# An antibody Fv against the motility quorum-sensing regulator MqsR

The target, MqsR from Myxococcota: MEKRTPTYDLEGFRQEFCSAKALRMTRTAQDTGLQLGLTLQDVVQVVQSMKRAHFSKSMTSHANHRIWQDVYHVPWGSVLLYVKLTVDDRGRLILSMKEK

The starting Fv, numbered sequentially along each chain: VH: QVQLLESGGKLVKPGGSLRLSCAASGFTFSYYDMIWIRQAPGKGLEWISYINRSGSKTIYADSLMGRFTISRDNAKNSLYLQMNSLRTEDTAVYYCARDDGYDDEEIVVYTYLDHWGQGTLVTVSS VL: DIVMTQSPLSLPVTPGEPASISCRSSQSSLERKSAIYVEWYLQKPGQSPQLLIYLAEILFSGVPDRFSGSGSGTDFTLKISRVEAEDAGVYYCMQRVEYPLTFGGGTKVEIK

Structure prediction before any mutation:
């Protein structure tokens, strides 16, 4: 199921993910960072650079149809990042990221 | 405030059975995957079993498959390890530990063992 | 199974001196694409293990900043900048690349 409006407040994610220690990343995001040579501080800066204009879609998780995932396409140097903002089963903020 | 308390360790003869319990308090037990780890006297740490937060997925160390069964009762905030056909090499302190992460098969967040119980001693001897 | 090999096995240290503990994984990071999934635990005498570091380099909440972790691929290091008496115990690395989870054999840090 998809929609054209964000489910989550982007500013909330920017405020939460303001330092390397505060990041809660998927294994996909961690592996993407390693492949692209991004430090955790670089990932923080990716999140801080995100804007509403980067928003692509919101979609439900295939594994849990109650959970929405907001997809952003975020420019970063010479690449375009496919960034997902979502939550876990406790409502904790989660960042996933891969190269588009 | 987070507490894990193992119990049920005692002296058992080879071939015997024993059930260990791990009582959880100070946190929402059903949000955490759980792990059993053991340590033979004077030896290192050995992972033995894992159970996910719903109880639907379990994993065992190969050498223990078929003799030990991990289970949980989220209504009672309790984790269990049923140990059958005990051998002298099963003599160890048994620890439960909680696993702080998230895994719904689509999204996997890194996890780590942030709290361990005090341990309970199982001695298997004639 | 991934074998984690620690060195040294025993490390006597004078208080205030630095300490360094190595952990080597039998698993190539290229084969698993997971280069940093290592944790460090400390077991103080008579106590259960406690988490110090996860993702090879991130200090767990409440762990003093004299502890640090580094490494990727197959080689990982835990350092203590100035050892204190309370740091005595056995240090274990553990890999979380795949099940079975496996620990290193331990490094006993003794304070002289």
């Amino acid at each position: 199921m998809e929609k054209r409006t964000p489910t989550y407040d982007l500013e909330g994610f920017r405020q939460e993910f303001c330092s390397a220690k505060a990041l809660r990343m998927t294994r996909t995001a961690q592996d993407t960072g390693l492949q692209l040579g991004l430090t955790l501080q670089d990932v923080v800066q990716v999140v801080q650079s995100m804007k509403r204009a980067h928003f692509s879609k919101s979609m439900t998780s295939h594994a849990n149809h109650r959970i929405w995932q907001d997809v952003y396409h975020v420019p970063w140097g010479s690449v375009l990042l496919y960034v997902k903002l979502t939550v876990d089963d406790r409502g904790r903020l989660i960042l996933s990221m891969k190269e588009k | 405030q987070v507490q894990l308390l193992e119990s049920g360790g005692k002296l058992v003869k080879p071939g015997g059975s024993l059930r260990l319990s791990c009582a959880a308090s100070g946190f929402t037990f059903s949000y955490y995957d759980m792990i059993w780890i053991r340590q033979a006297p004077g030896k290192g740490l050995e992972w033995i079993s894992y159970i996910n937060r719903s109880g639907s997925k379990t994993i065992y160390a190969d050498s223990l498959m078929g003799r030990f069964t991990i289970s949980r009762d989220n209504a009672k905030n309790s984790l269990y390890l049923q140990m059958n056909s005990l051998r002298t090499e099963d003599t160890a302190v048994y620890y439960c530990a909680r696993d702080d992460g998230y895994d719904d098969e689509e999204i996997v967040v890194y996890t780590y063992l942030d709290h361990w119980g005090q341990g309970t001693l199982v001695t298997v001897s004639s | 199974d991934i074998v984690m090999t620690q060195s040294p096995l025993s490390l006597p240290v004078t208080p205030g001196e630095p300490a360094s503990i190595s952990c080597r994984s039998s698993q190539s990071s290229l084969e698993r694409k997971s280069a940093i999934y290592v944790e460090w635990y400390l077991q103080k005498p008579g106590q259960s293990p406690q988490l110090l570091i996860y993702l090879a380099e991130i200090l767990f909440s409440g762990v003093p900043d004299r502890f640090s972790g580094s490494g990727s691929g197959t080689d990982f290091t835990l350092k203590i900048s100035r050892v204190e008496a309370e740091d005595a115990g056995v240090y274990y690395c553990m890999q979380r690349v795949e099940y079975p989870l496996t620990f290193g054999g331990g490094t006993k840090v003794e304070i002289k």

All structures and outcomes here are computed rather than measured, with each change judged by how a predicted model of the interface scores.

## CDR-H3 and the surface around Gln69

The first mutant changes H:Ile107 to Asn and L:Ser34 to Lys (H: and L: mark the heavy and light chains; target residues have no prefix). The isoleucine rests against Thr26 and Ile94, while the serine has no steady partner. Predicted affinity is higher, and both substitutions are carried forward. H:Asn107 keeps Thr26 and hydrogen-bonds to Gln69 and Lys84. L:Lys34 makes no steady contact, so satisfying these polar groups is the likelier explanation, though neither change is isolated.

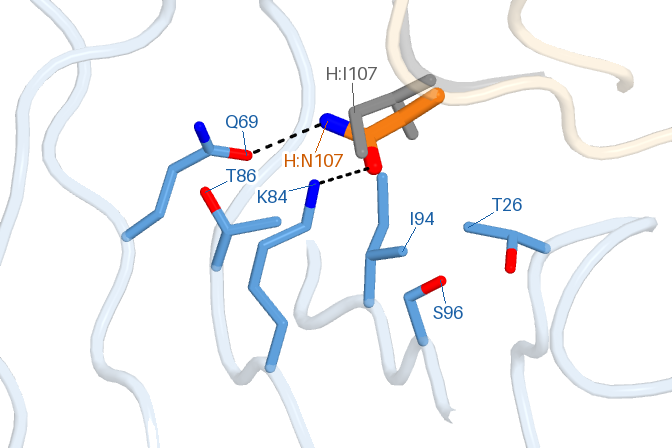
H:Ile107 to Asn beside Thr26, Gln69 and Lys84, with the old side chain gray, the new one orange and target residues blue. The close-ups each come from a single predicted structure, whose polar contacts are dashed; the text goes by what most predictions agree on, which may be fewer bonds.

Next, H:Glu106 goes to Asp. The glutamate hydrogen-bonds to Ser61, Gln69 and the backbone of His62 and Ala63, and forms a salt bridge with Lys84. This mutant is predicted to bind worse and is dropped. Aspartate holds the Ser61 loop but loses Gln69 and Lys84, probably because it is a methylene too short to span both sites.

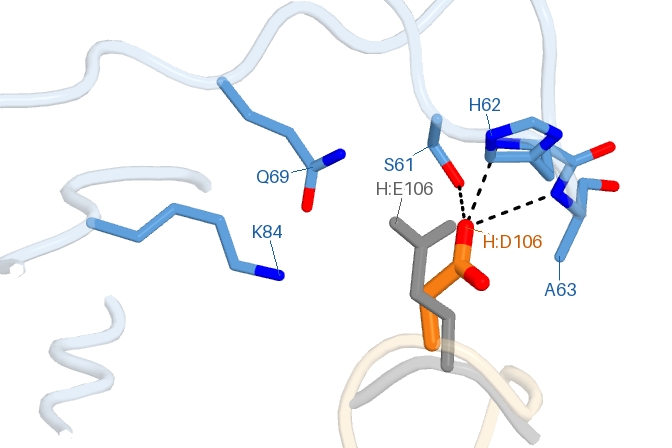
H:Glu106 to Asp among Ser61, His62, Ala63, Gln69 and Lys84.

Changing H:Asp104 to Tyr and H:Glu106 to Phe replaces an Ala63 contact and that same polar network. The pair is inferior by the score and is not kept. The tyrosine meets Thr86, the phenylalanine finds no steady partner, and H:Asn107 loses its hydrogen bonds. A phenyl ring presumably cannot stand in for the carboxylate.

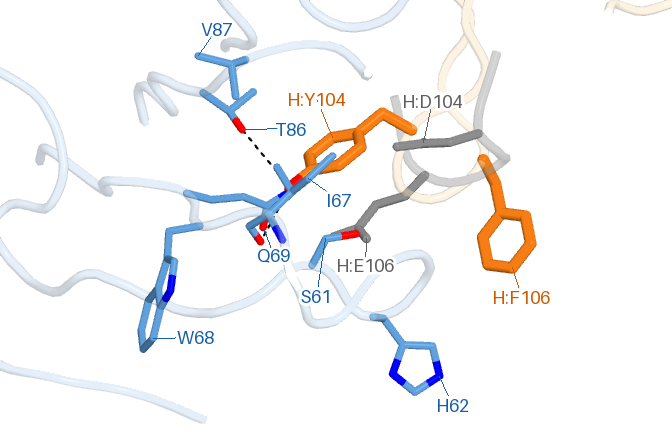
H:Asp104 to Tyr and H:Glu106 to Phe near Ser61, Gln69 and Thr86.

H:Tyr102 to Asn comes with L:Leu59 to Gln. The tyrosine lies against Asp88, Asp89 and Ile94; the leucine grazes Lys21. The mutant is superior by the score and becomes the running best. The new side chains only brush Ile94 and Lys21, respectively. Arg90, however, trades its contact with H:Tyr32 for hydrogen bonds to the backbones of H:Tyr31 and H:Gly101, so the benefit may lie in how the loops settle.

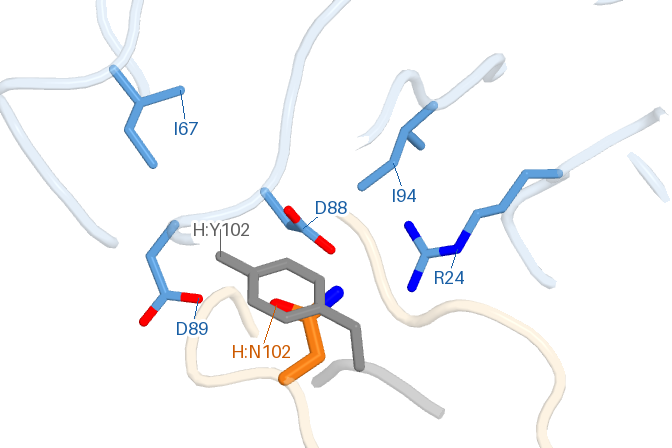
H:Tyr102 to Asn beside Asp88, Asp89 and Ile94.

## CDR-L1 and the edges of the site

L:Lys34, now in light contact with the target's Asp31 and Leu34, changes to Leu. This is predicted to bind better and is kept. The new leucine only grazes the target's Leu34. A nonpolar neighbor may suit that helix face, but the contacts explain little.

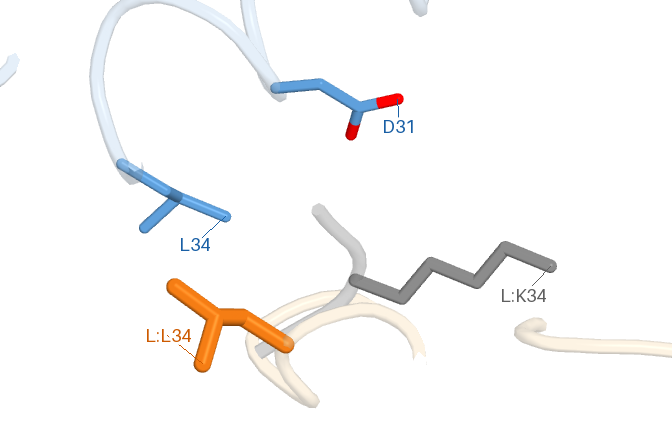
L:Lys34 to Leu beside the target's Asp31 and Leu34.

H:Gly101 to Glu and L:Leu34 to Phe alter residues that skim the target's Arg90 and Leu34, respectively. Predicted affinity is far lower, and the running best stands. The complex cannot be placed reliably, so there are no new contacts to interpret. Lost glycine flexibility or added bulk could be responsible.

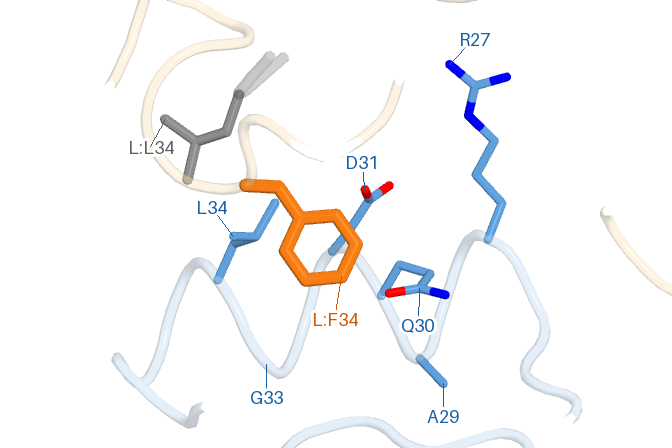
L:Leu34 to Phe, laid onto the earlier design's pose, near the target's Gln30, Asp31 and Leu34.

H:Tyr110, whose backbone pairs with that of Met25, changes to Glu, while the lightly engaged L:Leu34 changes to His. The result is far inferior by the score and is discarded. H:Glu110 gains a salt bridge to Arg27, but the Met25 pairing disappears and the histidine has no steady contact. The new ion pair may be poor compensation for those losses.

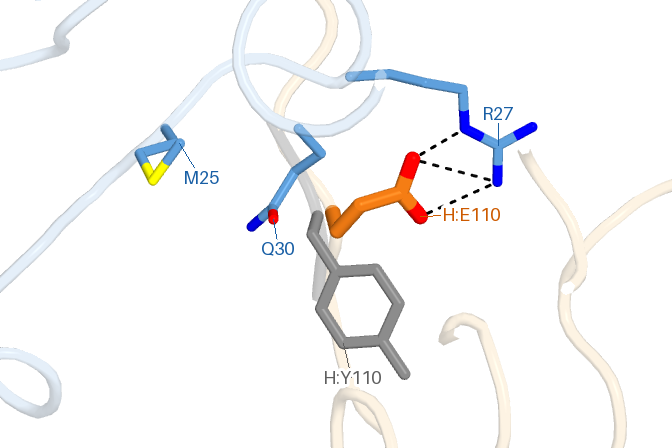
H:Tyr110 to Glu beside Met25, Arg27 and Gln30.

H:Tyr31 to Arg is paired with L:Glu57 to Arg. The tyrosine leans on Arg90 and bonds to it through its backbone; the glutamate brushes Leu40. Predicted affinity is lower, and neither is kept. H:Arg31 forms a salt bridge with Asp89, and L:Arg57 still brushes Leu40. The backbone bonds from H:31 to Arg90 and H:Tyr110 to Met25 are lost, which may outweigh the gain.

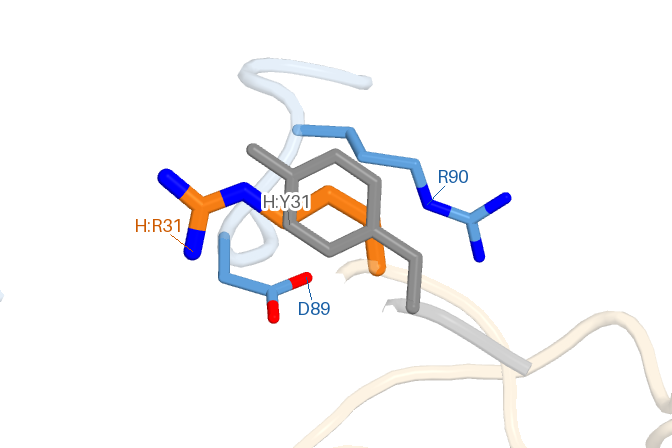
H:Tyr31 to Arg beside Asp89 and Arg90.

L:Glu57 to Ser, on its own, shortens the side chain that brushes Leu40. The score is essentially unchanged, so the running best retains glutamate. Serine makes no steady contact, suggesting that this light touch contributes little.

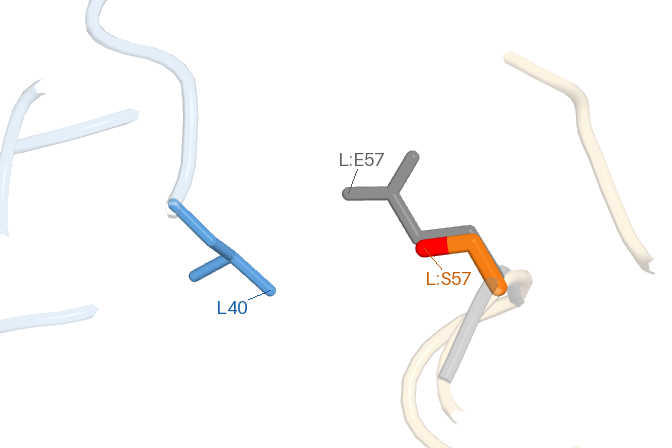
L:Glu57 to Ser beside Leu40.

## The tip of CDR-H3

H:Glu106 to Asp now comes with H:Asn107 to Ile. Both old residues engage Gln69 and Lys84, and the glutamate also holds Ser61 and His62. The mutant is predicted to bind far worse and is dropped. Aspartate keeps only the His62 backbone bond, while isoleucine lies against Thr86, Asp88 and Ile94. Leaving Gln69 and Lys84 without either partner is the likely cost.

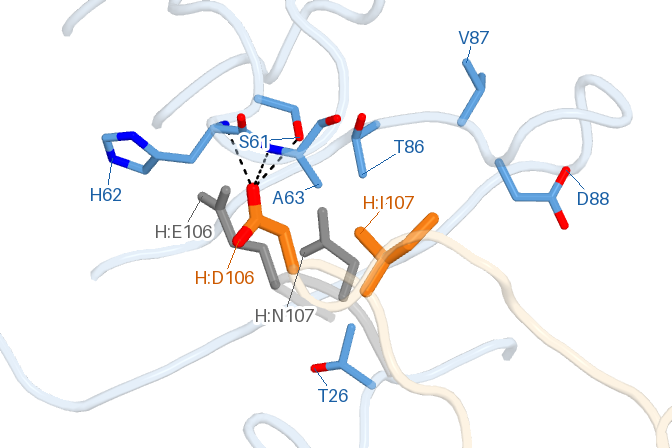
H:Glu106 to Asp and H:Asn107 to Ile near Thr26, His62, Thr86 and Asp88.

H:Glu106 to Phe alone replaces the carboxylate serving Ser61, His62, Gln69 and Lys84. Predicted affinity is much lower, so glutamate stays. The ring merely rests on Gln69, supporting the idea that this site needs hydrogen-bond acceptors more than bulk.

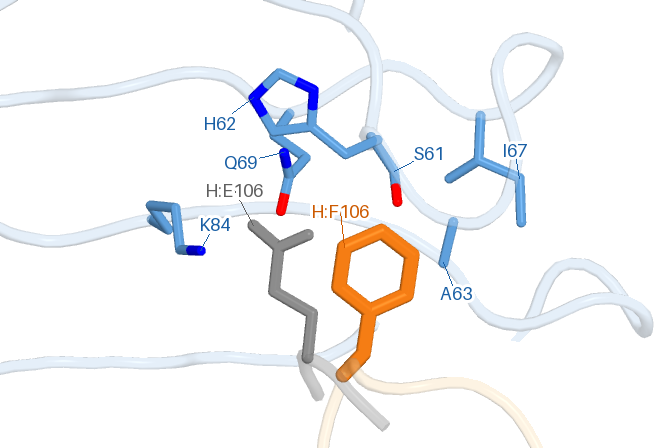
H:Glu106 to Phe among Ser61, His62, Gln69 and Lys84.

## The helical face and the target's loops

H:Asp104 to Asn is combined with L:Ile36 to Trp. The aspartate touches Ala63, and the isoleucine only the target's Leu34. This mutant is predicted to bind better and becomes the running best. H:Asn104 keeps Ala63, while the indole spreads over Met25, Gln30, Gly33, Leu34, Leu38, Thr39 and Leu40. Burying this largely nonpolar patch plausibly explains the gain, although the substitutions are not separated. H:Glu106 loses its Lys84 salt bridge, which therefore seems dispensable.

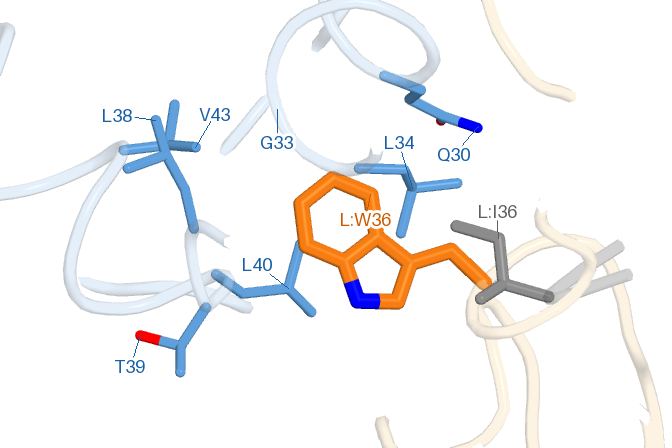
L:Ile36 to Trp among the target's Gln30, Gly33, Leu34, Leu38 and Leu40.

H:Tyr31 to Val and L:Tyr54 to Asn change an Arg90 partner and a framework residue that grazes Lys21. The pair is inferior by the score and is set aside. Valine preserves the Arg90 contacts, but asparagine has no steady partner and H:Asp103 lets go of Asp88 and Asp89. The cost may be partly indirect.

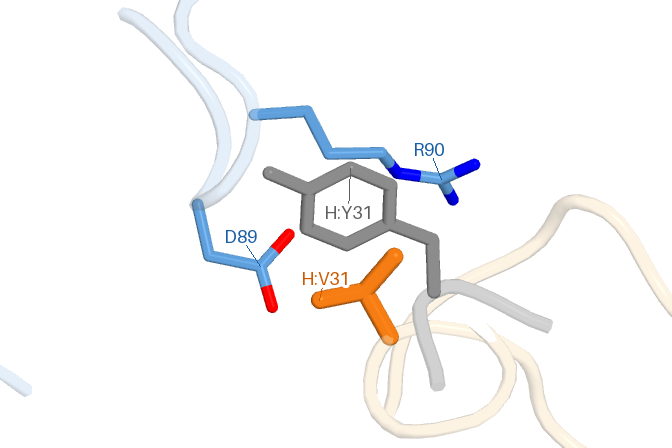
H:Tyr31 to Val beside Asp89 and Arg90.

L:Lys33 to Trp and L:Ala35 to Phe enlarge two residues that skim the target's Leu34. Predicted affinity is far lower, and the running best holds. The rings reach Asp31 and Leu34, respectively, but Arg27 loses its packing with H:Val108 and its bond to the L:Arg96 backbone. The extra bulk may unseat neighboring loops.

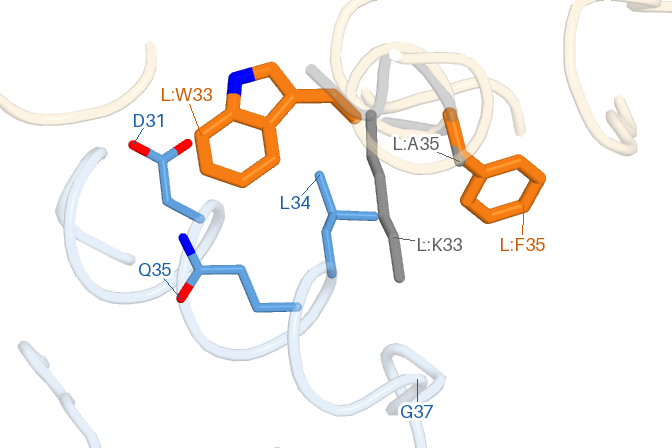
L:Lys33 to Trp and L:Ala35 to Phe near the target's Asp31 and Leu34.

H:Arg53, salt-bridged to Asp89, goes to Ser, while L:Trp36, spread over the helical face, returns to Ile. This is predicted to bind much worse and is not kept. Serine has no steady contact, isoleucine reaches only Leu34, and H:Asp103 disengages from Asp88 and Asp89. Both the lost charge pair and the smaller buried surface could contribute.

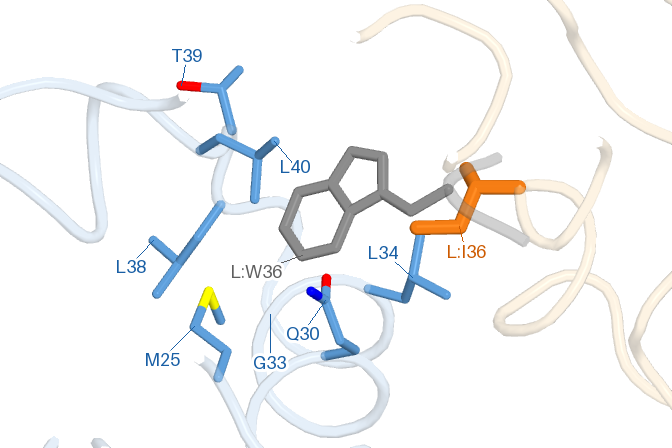
L:Trp36 to Ile among the target's Met25, Gly33, Leu34 and Leu40.

H:Glu106 to Gln accompanies L:Ile58 to Thr. The glutamate bonds to Gln69 and the Ser61 loop; the isoleucine covers Ala20, Lys21 and Leu40. By the score the mutant is far inferior, and it is dropped. Glutamine just brushes Ala63, and threonine retains only Lys21. A neutral amide seems a poor match for the loop's backbone NH groups, though lost light-chain packing may matter too.

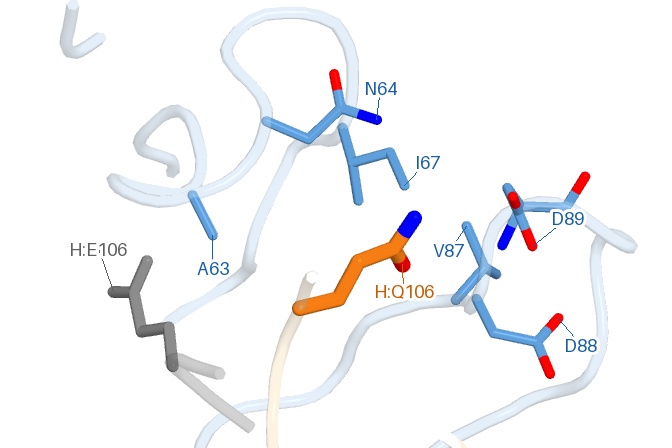
H:Glu106 to Gln, with the old binder laid onto the new pose, near Ala63, Asn64 and Ile67.

H:Tyr31, against Arg90, changes to Phe, and H:Asp103 to Ile. The aspartate touches Asp88 and Asp89 and bonds to the latter's backbone, despite their like charges. Predicted affinity is much lower, so neither is adopted. Phenylalanine keeps the Arg90 contacts and isoleucine keeps the packing, but the Asp89 hydrogen bond goes, as does that from H:Gly101 to Arg90. These bonds may be worth more than relief from repulsion.

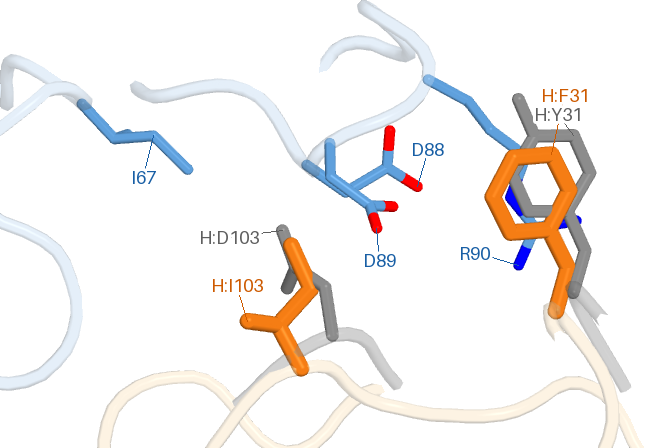
H:Asp103 to Ile and H:Tyr31 to Phe near Asp88, Asp89 and Arg90.

H:Tyr31 to Thr, again beside Arg90, comes with L:Tyr37 to His. The light-chain tyrosine lies along Arg27, Gln30 and Leu34, hydrogen-bonding to Asp31 and the Arg27 backbone. The mutant is predicted to bind far worse and is discarded. Histidine bonds to Gln30 instead and loses Leu34, while H:Thr31 lacks the backbone bond to Arg90 and H:Asp103 loses its Asp89 bond. Either region could account for the drop.

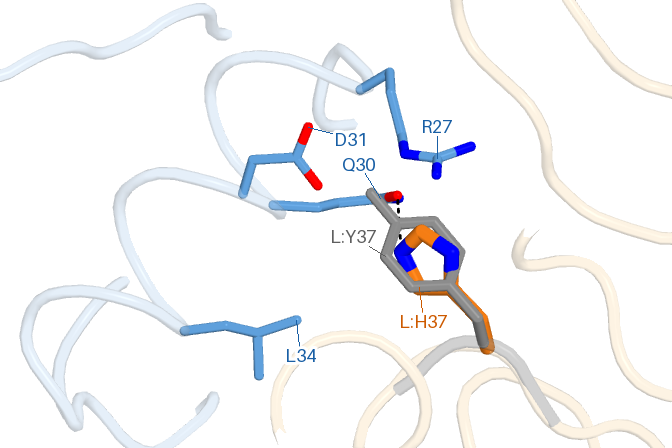
L:Tyr37 to His beside the target's Arg27, Gln30, Asp31 and Leu34.

## The whole interface

The overall best carries H:Asn102, H:Asn104, H:Asn107, L:Leu34, L:Trp36 and L:Gln59. It has a confidently modelled interface and is predicted to bind far better than the start.

Its sequence: VH: QVQLLESGGKLVKPGGSLRLSCAASGFTFSYYDMIWIRQAPGKGLEWISYINRSGSKTIYADSLMGRFTISRDNAKNSLYLQMNSLRTEDTAVYYCARDDGNDNEENVVYTYLDHWGQGTLVTVSS VL: DIVMTQSPLSLPVTPGEPASISCRSSQSSLERKLAWYVEWYLQKPGQSPQLLIYLAEIQFSGVPDRFSGSGSGTDFTLKISRVEAEDAGVYYCMQRVEYPLTFGGGTKVEIK

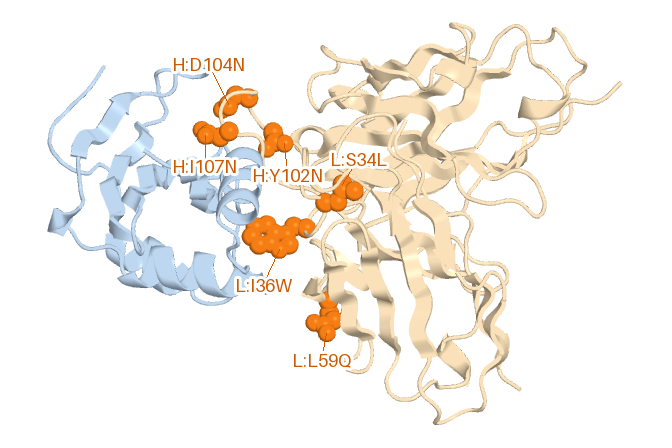
The final complex, with the target pale blue, the binder pale orange and side chains that differ from the start as orange spheres.

Against MqsR, the predictions favor a polar CDR-H3 tip: glutamate at H:106, long enough to reach both the Ser61 loop and Gln69, and asparagine at H:107 for Gln69 and Lys84. Alongside, the backbones of H:Val108 and H:Tyr110 pair with Arg27 and Met25. The target's charged loop takes polar partners, with H:Arg53 and H:Asp103 at Asp89, and H:Asp100 at Arg90 and Arg92. On the helical face, the favored designs offer broad nonpolar coverage from L:Trp36, L:Tyr37 and L:Ile58, with leucine at L:34 on the rim.

The predictions argue against shortening H:106 or removing its carboxylate. Less directly, since those substitutions come in pairs, they also disfavor crowding L:33 through L:35 with rings and trading backbone hydrogen bonds for new salt bridges.